# Reading a minibinder's interface with a HEPN domain

The surface this binder covers is mostly helical, with hydrophobic and aromatic side chains bordered by polar residues and loops. It belongs to a HEPN domain-containing protein from Candidatus Woesearchaeota.

Target: MVSENSINSNSCIKKDIELLSASTVDDHIMKAYNYGFLLEAFSILNSIIEIYLKCIYTIEYGKNHLTCTPNVDKIWEKSYRHHTLIMDCLQKGFISNDLSDKLLEYNIKRIVFTHNLLKYWEYKRTDFEEQYHRGMNIKTEMEKKIKIHMKR

Starting minibinder, 90 residues: MEKSDEEIEELLDELLEELSKEARRKFSEKVKDDDELDKKSAELFKSFSVKYPEFVEKNGIPLDVNHFIVVLSKFIKKQNKFIKEKRENN

Structure prediction before any mutation:
């Protein structure tokens, strides 16, 4: 039995290697950004923000033992519009108004950037860099909230 | 002290297996209604929330949100599988 992680870099091209893992995803985002692959970095970041929001939902739901919506498994298995997930968390009090405002503003730019690829030549690099940093700040804020729960 | 990514993931798989056995036992008997389902699910989440930080501290694993989320997501998936297998009360 040979672990693909223990194989030297000469074998890393094998198709069996995981695309991303918990151990590598943060480094991958930073490397993509630093190499100028802004769309890749942005795409992964957007997915992480969605996953973090689902995690916050699960944590806050578990604290209150609420039965107000379909069970938590639907949140994790369904593809949600980001706006819907943000508003549900806000309405349930799982996120602050400040965080929801940041998420909603960020989501508007996410939609524009990811759904209008044919118009990407109209955008400056600095527009993507600006939204990337906003998204990274949101990610950090959400991580702090999740880490508070992880400590107790 | 400095565990490789592979070692960390293997250790977290051990934790997940322990939590999965707990979930299997919790849902080994029929669940009569949605209130009992919610109560058992909440108890499992509380157990997860206590055991995860204890396990990572015990094994010298850095506190990392991405690892936490992966284990949580896998745990929820296994829990849902057991619930679906036992949802009928006949």
């Amino acid at each position: 039995m040979v672990s693909e992680n223990s194989i030297n870099s000469n074998s890393c091209i094998k198709k069996d290697i995981e695309l991303l893992s918990a151990s590598t995803v943060d480094d991958h985002i930073m490397k993509a950004y630093n190499y100028g692959f802004l769309l890749e970095a942005f795409s992964i970041l957007n997915s992480i923000i969605e996953i973090y929001l689902k995690c916050i939902y699960t944590i806050e739901y578990g604290k209150n033992h609420l039965t107000c919506t379909p069970n938590v498994d639907k949140i994790w298995e369904k593809s949600y519009r980001h706006h819907t997930l943000i508003m549900d968390c806000l309405q349930k009090g799982f996120i602050s108004n400040d965080l929801s405002d940041k998420l909603l503003e960020y989501n508007i730019k996410r939609i524009v950037f990811t759904h209008n690829l044919l118009k990407y030549w109209e955008y400056k690099r600095t527009d993507f860099e600006e939204q990337y940093h906003r998204g990274m700040n949101i990610k950090t804020e959400m991580e702090k909230k999740i880490k508070i729960h992880m400590k107790r | 002290m400095e565990k490789s990514d592979e070692e960390i993931e293997e250790l977290l798989d051990e934790l997940l297996e322990e939590l999965s056995k707990e979930a299997r036992r919790k849902f080994s008997e029929k669940v009569k209604d949605d209130d009992e389902l919610d109560k058992k699910s909440a108890e499992l989440f509380k157990s997860f929330s206590v055991k995860y930080p204890e396990f990572v501290e015990k094994n010298g694993i850095p506190l990392d949100v991405n690892h936490f989320i992966v284990v949580l997501s896998k745990f929820i998936k296994k829990q849902n599988k057991f619930i679906k297998e036992k949802r009928e009360n006949n």

All structures and all rises or falls in binding are computational predictions, unchecked by measurement. Each design makes substitutions in the incumbent, the best binder so far, and is compared with it.

## Design 1

What does D38Y/L63P/F68L do to the starting binder?

Computed binding goes down sharply. Loop residue 63 loses target M150 and K151, while helix 3's residue 68 keeps M150 but loses C55 and I146. Binder Y38 reaches target N71. Lost hydrophobic packing is a plausible cause, though no substitution is isolated.

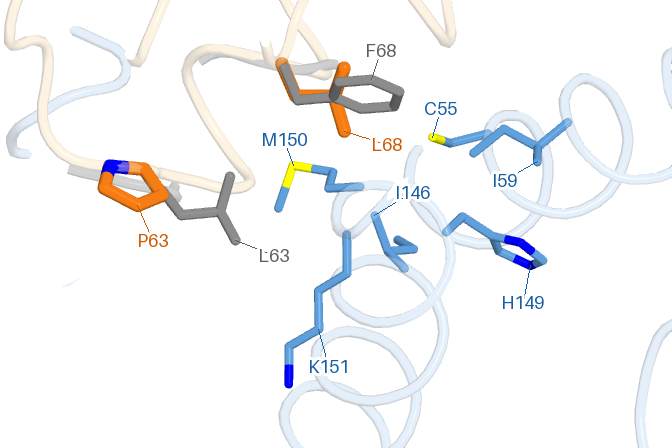
F68L/L63P near target C55, I146 and M150, with old side chains gray, new ones orange and target residues blue. Each close-up shows one of several predicted models, with close polar atoms joined by dashes; only those that persist from model to model count as bonds in the text.

## Design 2

How does S41Q/A42K, in helix 2, fare?

The pair is predicted to strengthen binding and becomes the incumbent. Where alanine only grazed target H65, K42 lies against Y61 and hydrogen-bonds to the N64 backbone. Binder Q41 brushes target D73, and binder D38 gains a hydrogen bond to Y61. Longer polar side chains may help bridge to this edge.

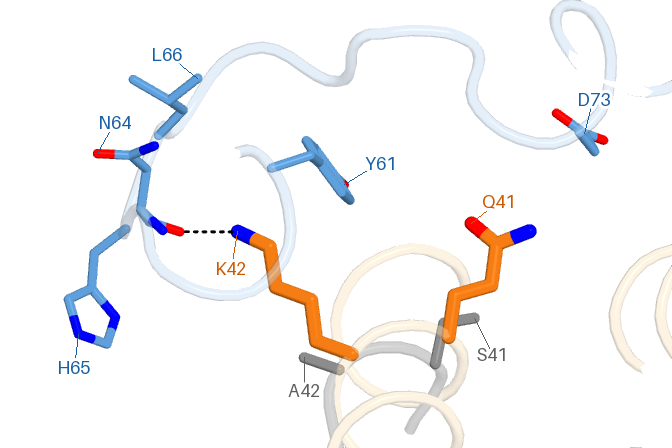
S41Q/A42K near target Y61, N64 and D73.

## Design 3

What follows from L63F alone?

Computed binding falls steeply. The loop residue keeps target M150 but trades K151 for K147, and the whole binder shifts. The rigid ring probably cannot fit where leucine does.

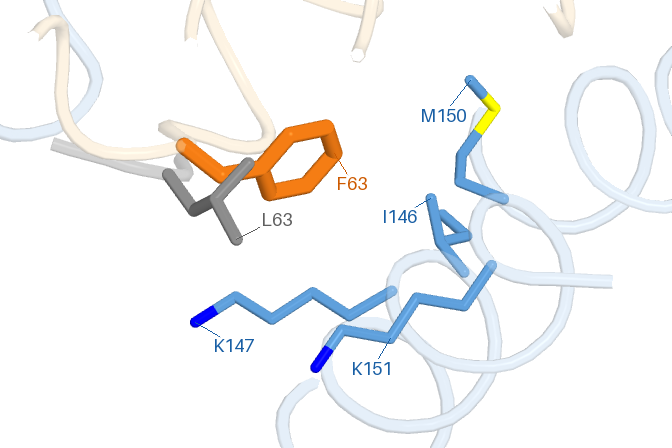
L63F beside target K147, M150 and K151.

## Design 4

What is the effect of E9A/D38S/F45L?

It is predicted to weaken binding greatly, and no reliable bound arrangement emerges. In the incumbent, D38 hydrogen-bonds to target Y61, F45 covers target T58, I59, G62 and H149, and E9 hardly engages. Shortening both helix 2 side chains may remove too much support.

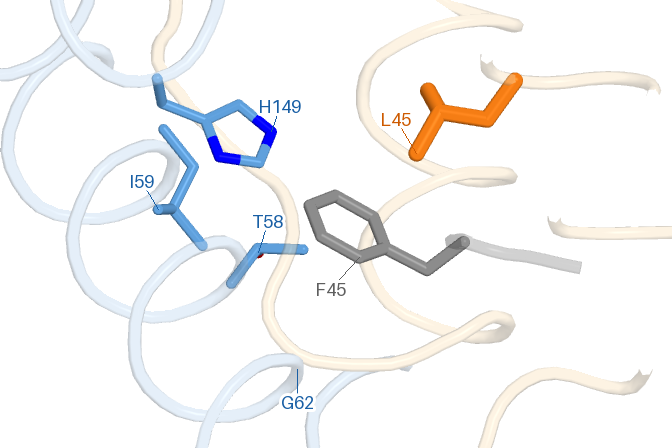
F45L laid onto the incumbent's pose, beside target T58, I59, G62 and H149.

## Design 5

Where does F45Y/N66P leave the binder?

Computed binding goes down. Proline, early in helix 3, still touches target A22 and V25 but cannot make asparagine's hydrogen bonds to D26 and Y52. The ring at 45 exchanges target I59 and H149 for Y61 and V72. Either change could be responsible.

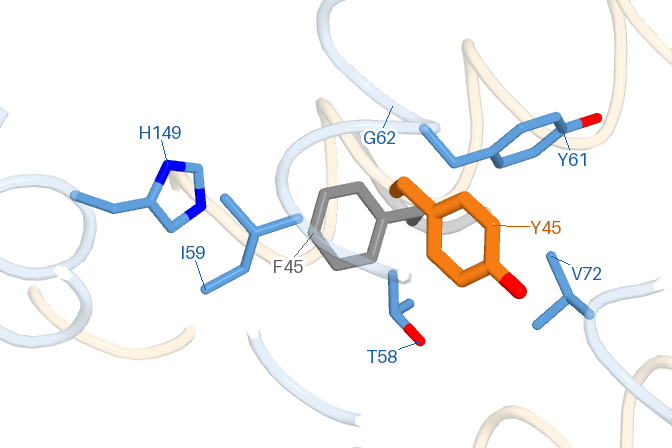
F45Y among target T58, Y61, G62 and V72.

## Design 6

What happens with K42Q?

Computed binding holds steady, and lysine stays. Glutamine also rests against target Y61, and hydrogen-bonds to the backbone of L66 instead of N64. The positive charge seems dispensable.

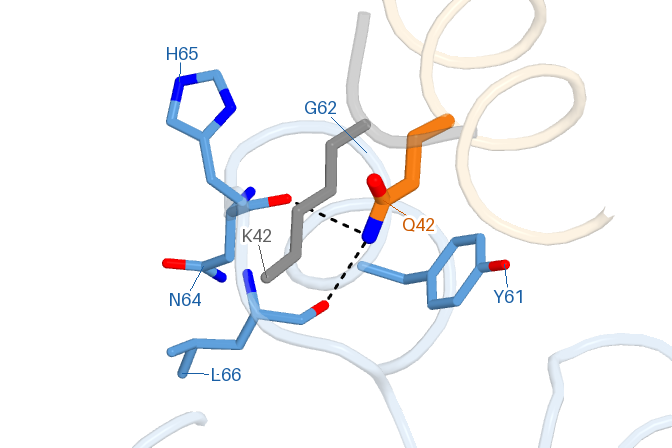
K42Q beside target Y61, N64 and L66.

## Design 7

How does I69A, in helix 3, compare?

Computed binding goes up, making this the incumbent. Isoleucine pressed against target I51, Y52, C55 and W76, whereas alanine only skims this patch. Binder F68 moves from target C55 to I59, and binder P53 meets M150. The smaller side chain may let its neighbors settle better.

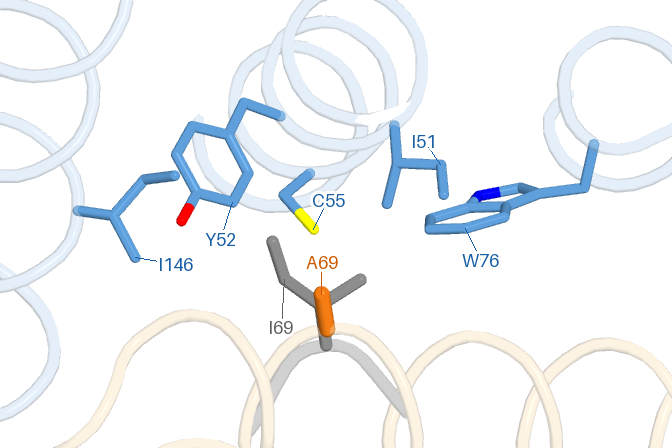
I69A facing target I51, Y52, C55 and W76.

## Design 8

What comes of D5N/S49V/I76V?

Together they are predicted to strengthen binding, and all are carried forward. In helix 2, V49 gives up serine's hydrogen bond to target H149 but remains against that ring and adds I59, a suitable partner for a nonpolar side chain. Binder residue 5 still meets target S23, and residue 76 still meets V72 and W76. Binder D35 and D38 now engage target T67. The credit cannot be divided.

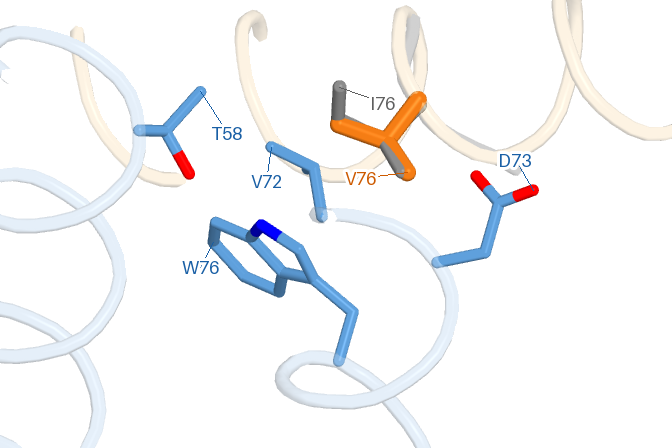
I76V beside target V72 and W76.

## Design 9

What does E9I/F45N/V65I change?

Computed binding is about level, so the incumbent stands. In helix 1, I9 finds target L19 and L20. Binder N45 keeps target T58 but loses Y61 and V72, while I65, in helix 3, retains valine's partners: target Y52, E143, I146 and K147. Gains and losses may cancel.

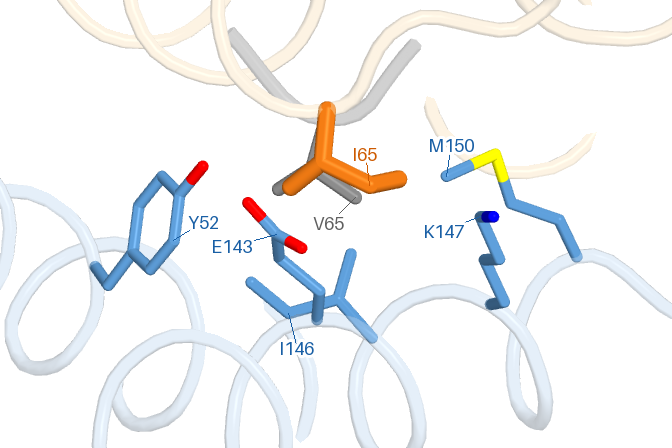
V65I among target Y52, E143, I146 and K147.

## Design 10

How does helix 3 respond to V65K/H67L?

Computed binding drops heavily, with no dependable placement on the target. Lysine puts a charge where valine nestled by target Y52 and I146, and leucine cannot reproduce histidine's hydrogen bond to target S23. Either mismatch could contribute.

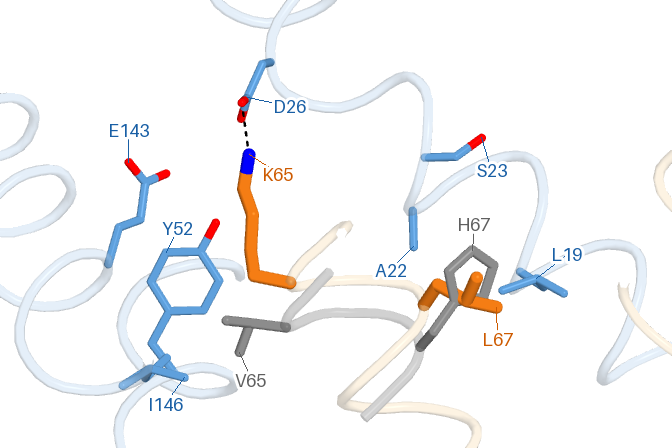
V65K/H67L with target S23, Y52 and I146.

## Design 11

What about V50E, in helix 2?

Computed binding is essentially unchanged, and valine stays. Neither side chain makes lasting contact with the target, which probably explains the tolerance.

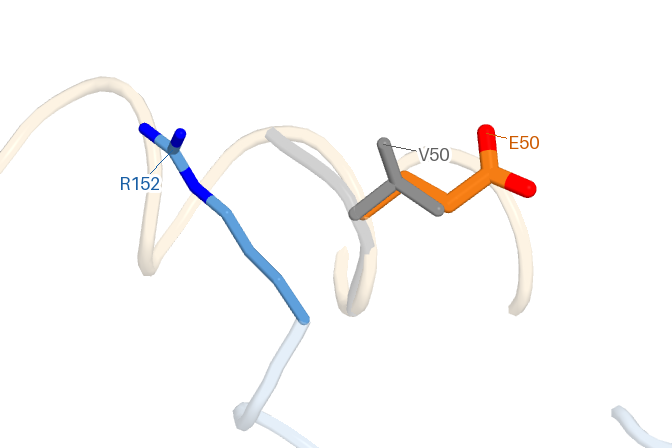
V50E shown with target R152.

## Design 12

What is the result of K42A/P53L, both in helix 2?

Computed binding stays much the same, and neither is kept. Alanine loses the hydrogen bonds to the target's N64 and L66 backbone but remains against Y61 and G62. Residue 53 adds target K151 to its M150 contact. Those bonds may matter little here, or leucine may compensate.

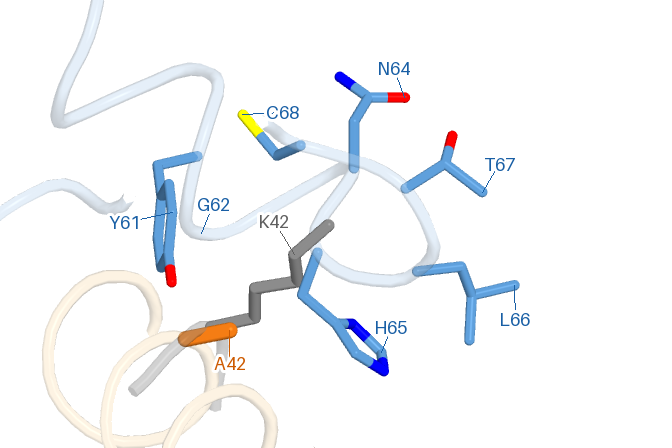
K42A beside target Y61, G62, N64 and L66.

## Design 13

What does V76L do late in helix 3?

It is predicted to weaken binding severely. Leucine keeps target W76 but loses V72, and helix 2 lets go of target T67 and N71. Isoleucine and valine both branch next to the backbone and both reach V72, so shape may matter more than size.

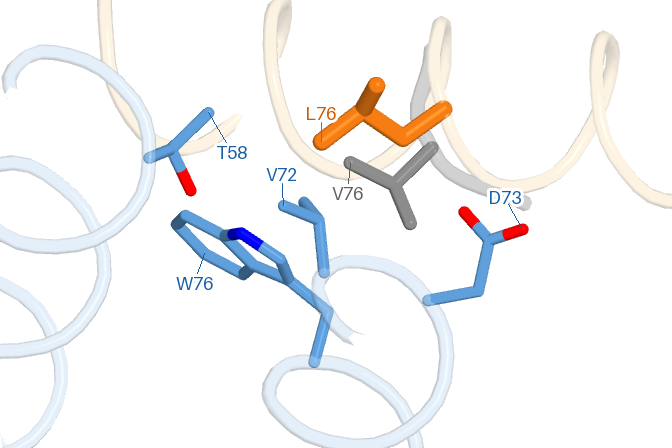
V76L near target V72 and W76.

## Design 14

How does E9D, in helix 1, turn out?

Computed binding hardly moves, and glutamate stays. It only brushes target S21 and S23, so the shorter aspartate, which makes no lasting contact, seems to sacrifice little.

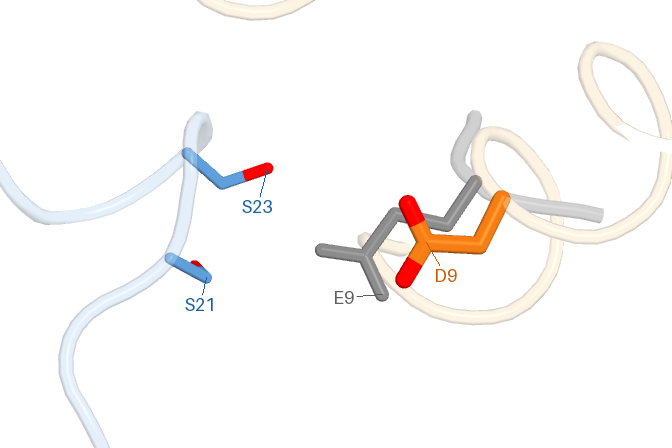
E9D near target S21 and S23.

## Design 15

What follows from D38P/N66M/V70S?

The combination is predicted to weaken binding. Methionine adds nonpolar contact with target I48 but forfeits the hydrogen bonds to D26 and Y52. Binder P38 loses aspartate's bond to target Y61 and may strain helix 2. Residue 70 still just grazes target A22. The missing polar bonds are plausible culprits.

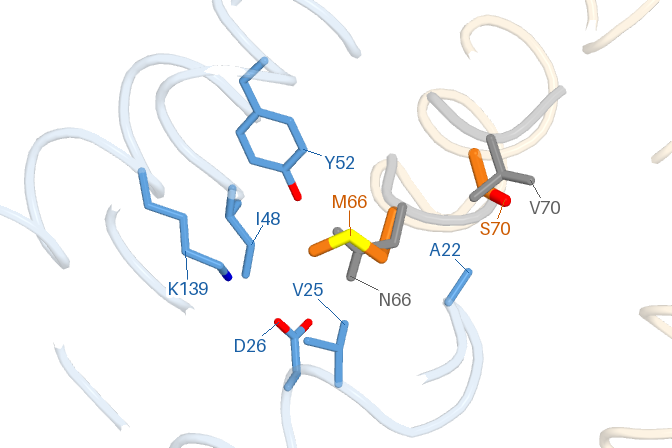
N66M/V70S near target A22, D26, I48 and Y52.

## Design 16

How does D64E/V65F, where the loop joins helix 3, perform?

Computed binding goes down. Residue 64 no longer sits near the like-charged target D26, and F65 adds target M150 to valine's partners. Those apparently favorable changes do not explain the loss, though the ring may be too bulky.

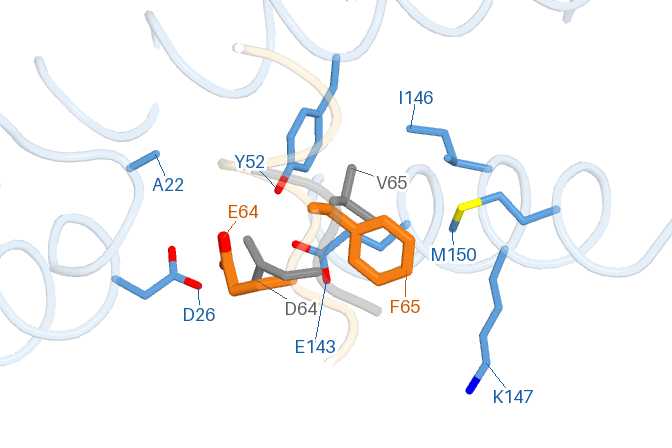
D64E/V65F near target D26, Y52, I146 and M150.

## Design 17

What is the effect of F45L/L72R?

This pair is predicted to weaken binding. In helix 3, R72 hydrogen-bonds to target T58 and reaches K54 but leaves W76. Binder L45 keeps only target T58, losing Y61 and V72. Thinner hydrophobic packing, or a positive charge beside K54, could outweigh the new bond.

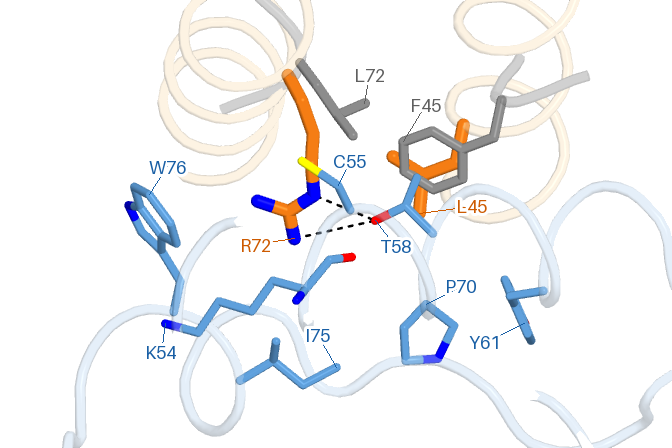
F45L/L72R near target K54, T58, Y61 and W76.

## What this target wants

The best binder is design 8, which carries D5N/S41Q/A42K/S49V/I69A/I76V. Its interface is confidently modelled, and its computed binding is far above that of the start.

Final sequence: MEKSNEEIEELLDELLEELSKEARRKFSEKVKDDDELDKKQKELFKSFVVKYPEFVEKNGIPLDVNHFAVVLSKFVKKQNKFIKEKRENN

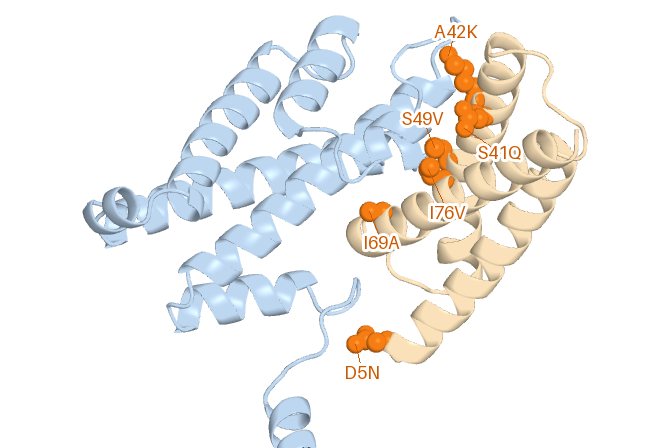
The final complex, with the target pale blue, the binder pale orange and side chains that differ from the start as orange spheres.

The predictions favor a closely fitted hydrophobic center, carried largely by helix 3 and the preceding loop. Single substitutions support binder leucine at 63 against target M150, alanine over isoleucine at 69, and valine over leucine at 76 against target V72 and W76. Combined substitutions suggest, less firmly, keeping valine or isoleucine at 65, phenylalanine at 68 and leucine at 72. In helix 2, F45 and V49 extend this packing, although one design loses the ring at 45 without a net predicted cost.

Around that center, the predictions favor hydrogen-bonding side chains: binder N66 to target D26 and Y52, binder H67 to target S23, and binder D38 to target Y61, though none is tested alone. Binder position 42 accepts lysine or glutamine, and positions 9 and 50 appear tolerant.

The changes to avoid most clearly are phenylalanine at 63 and leucine at 76. Positive charges at 65 or 72, a ring at 65, and prolines at 38, 63 or 66 are also suspect, each appearing only in combinations predicted to bind more weakly.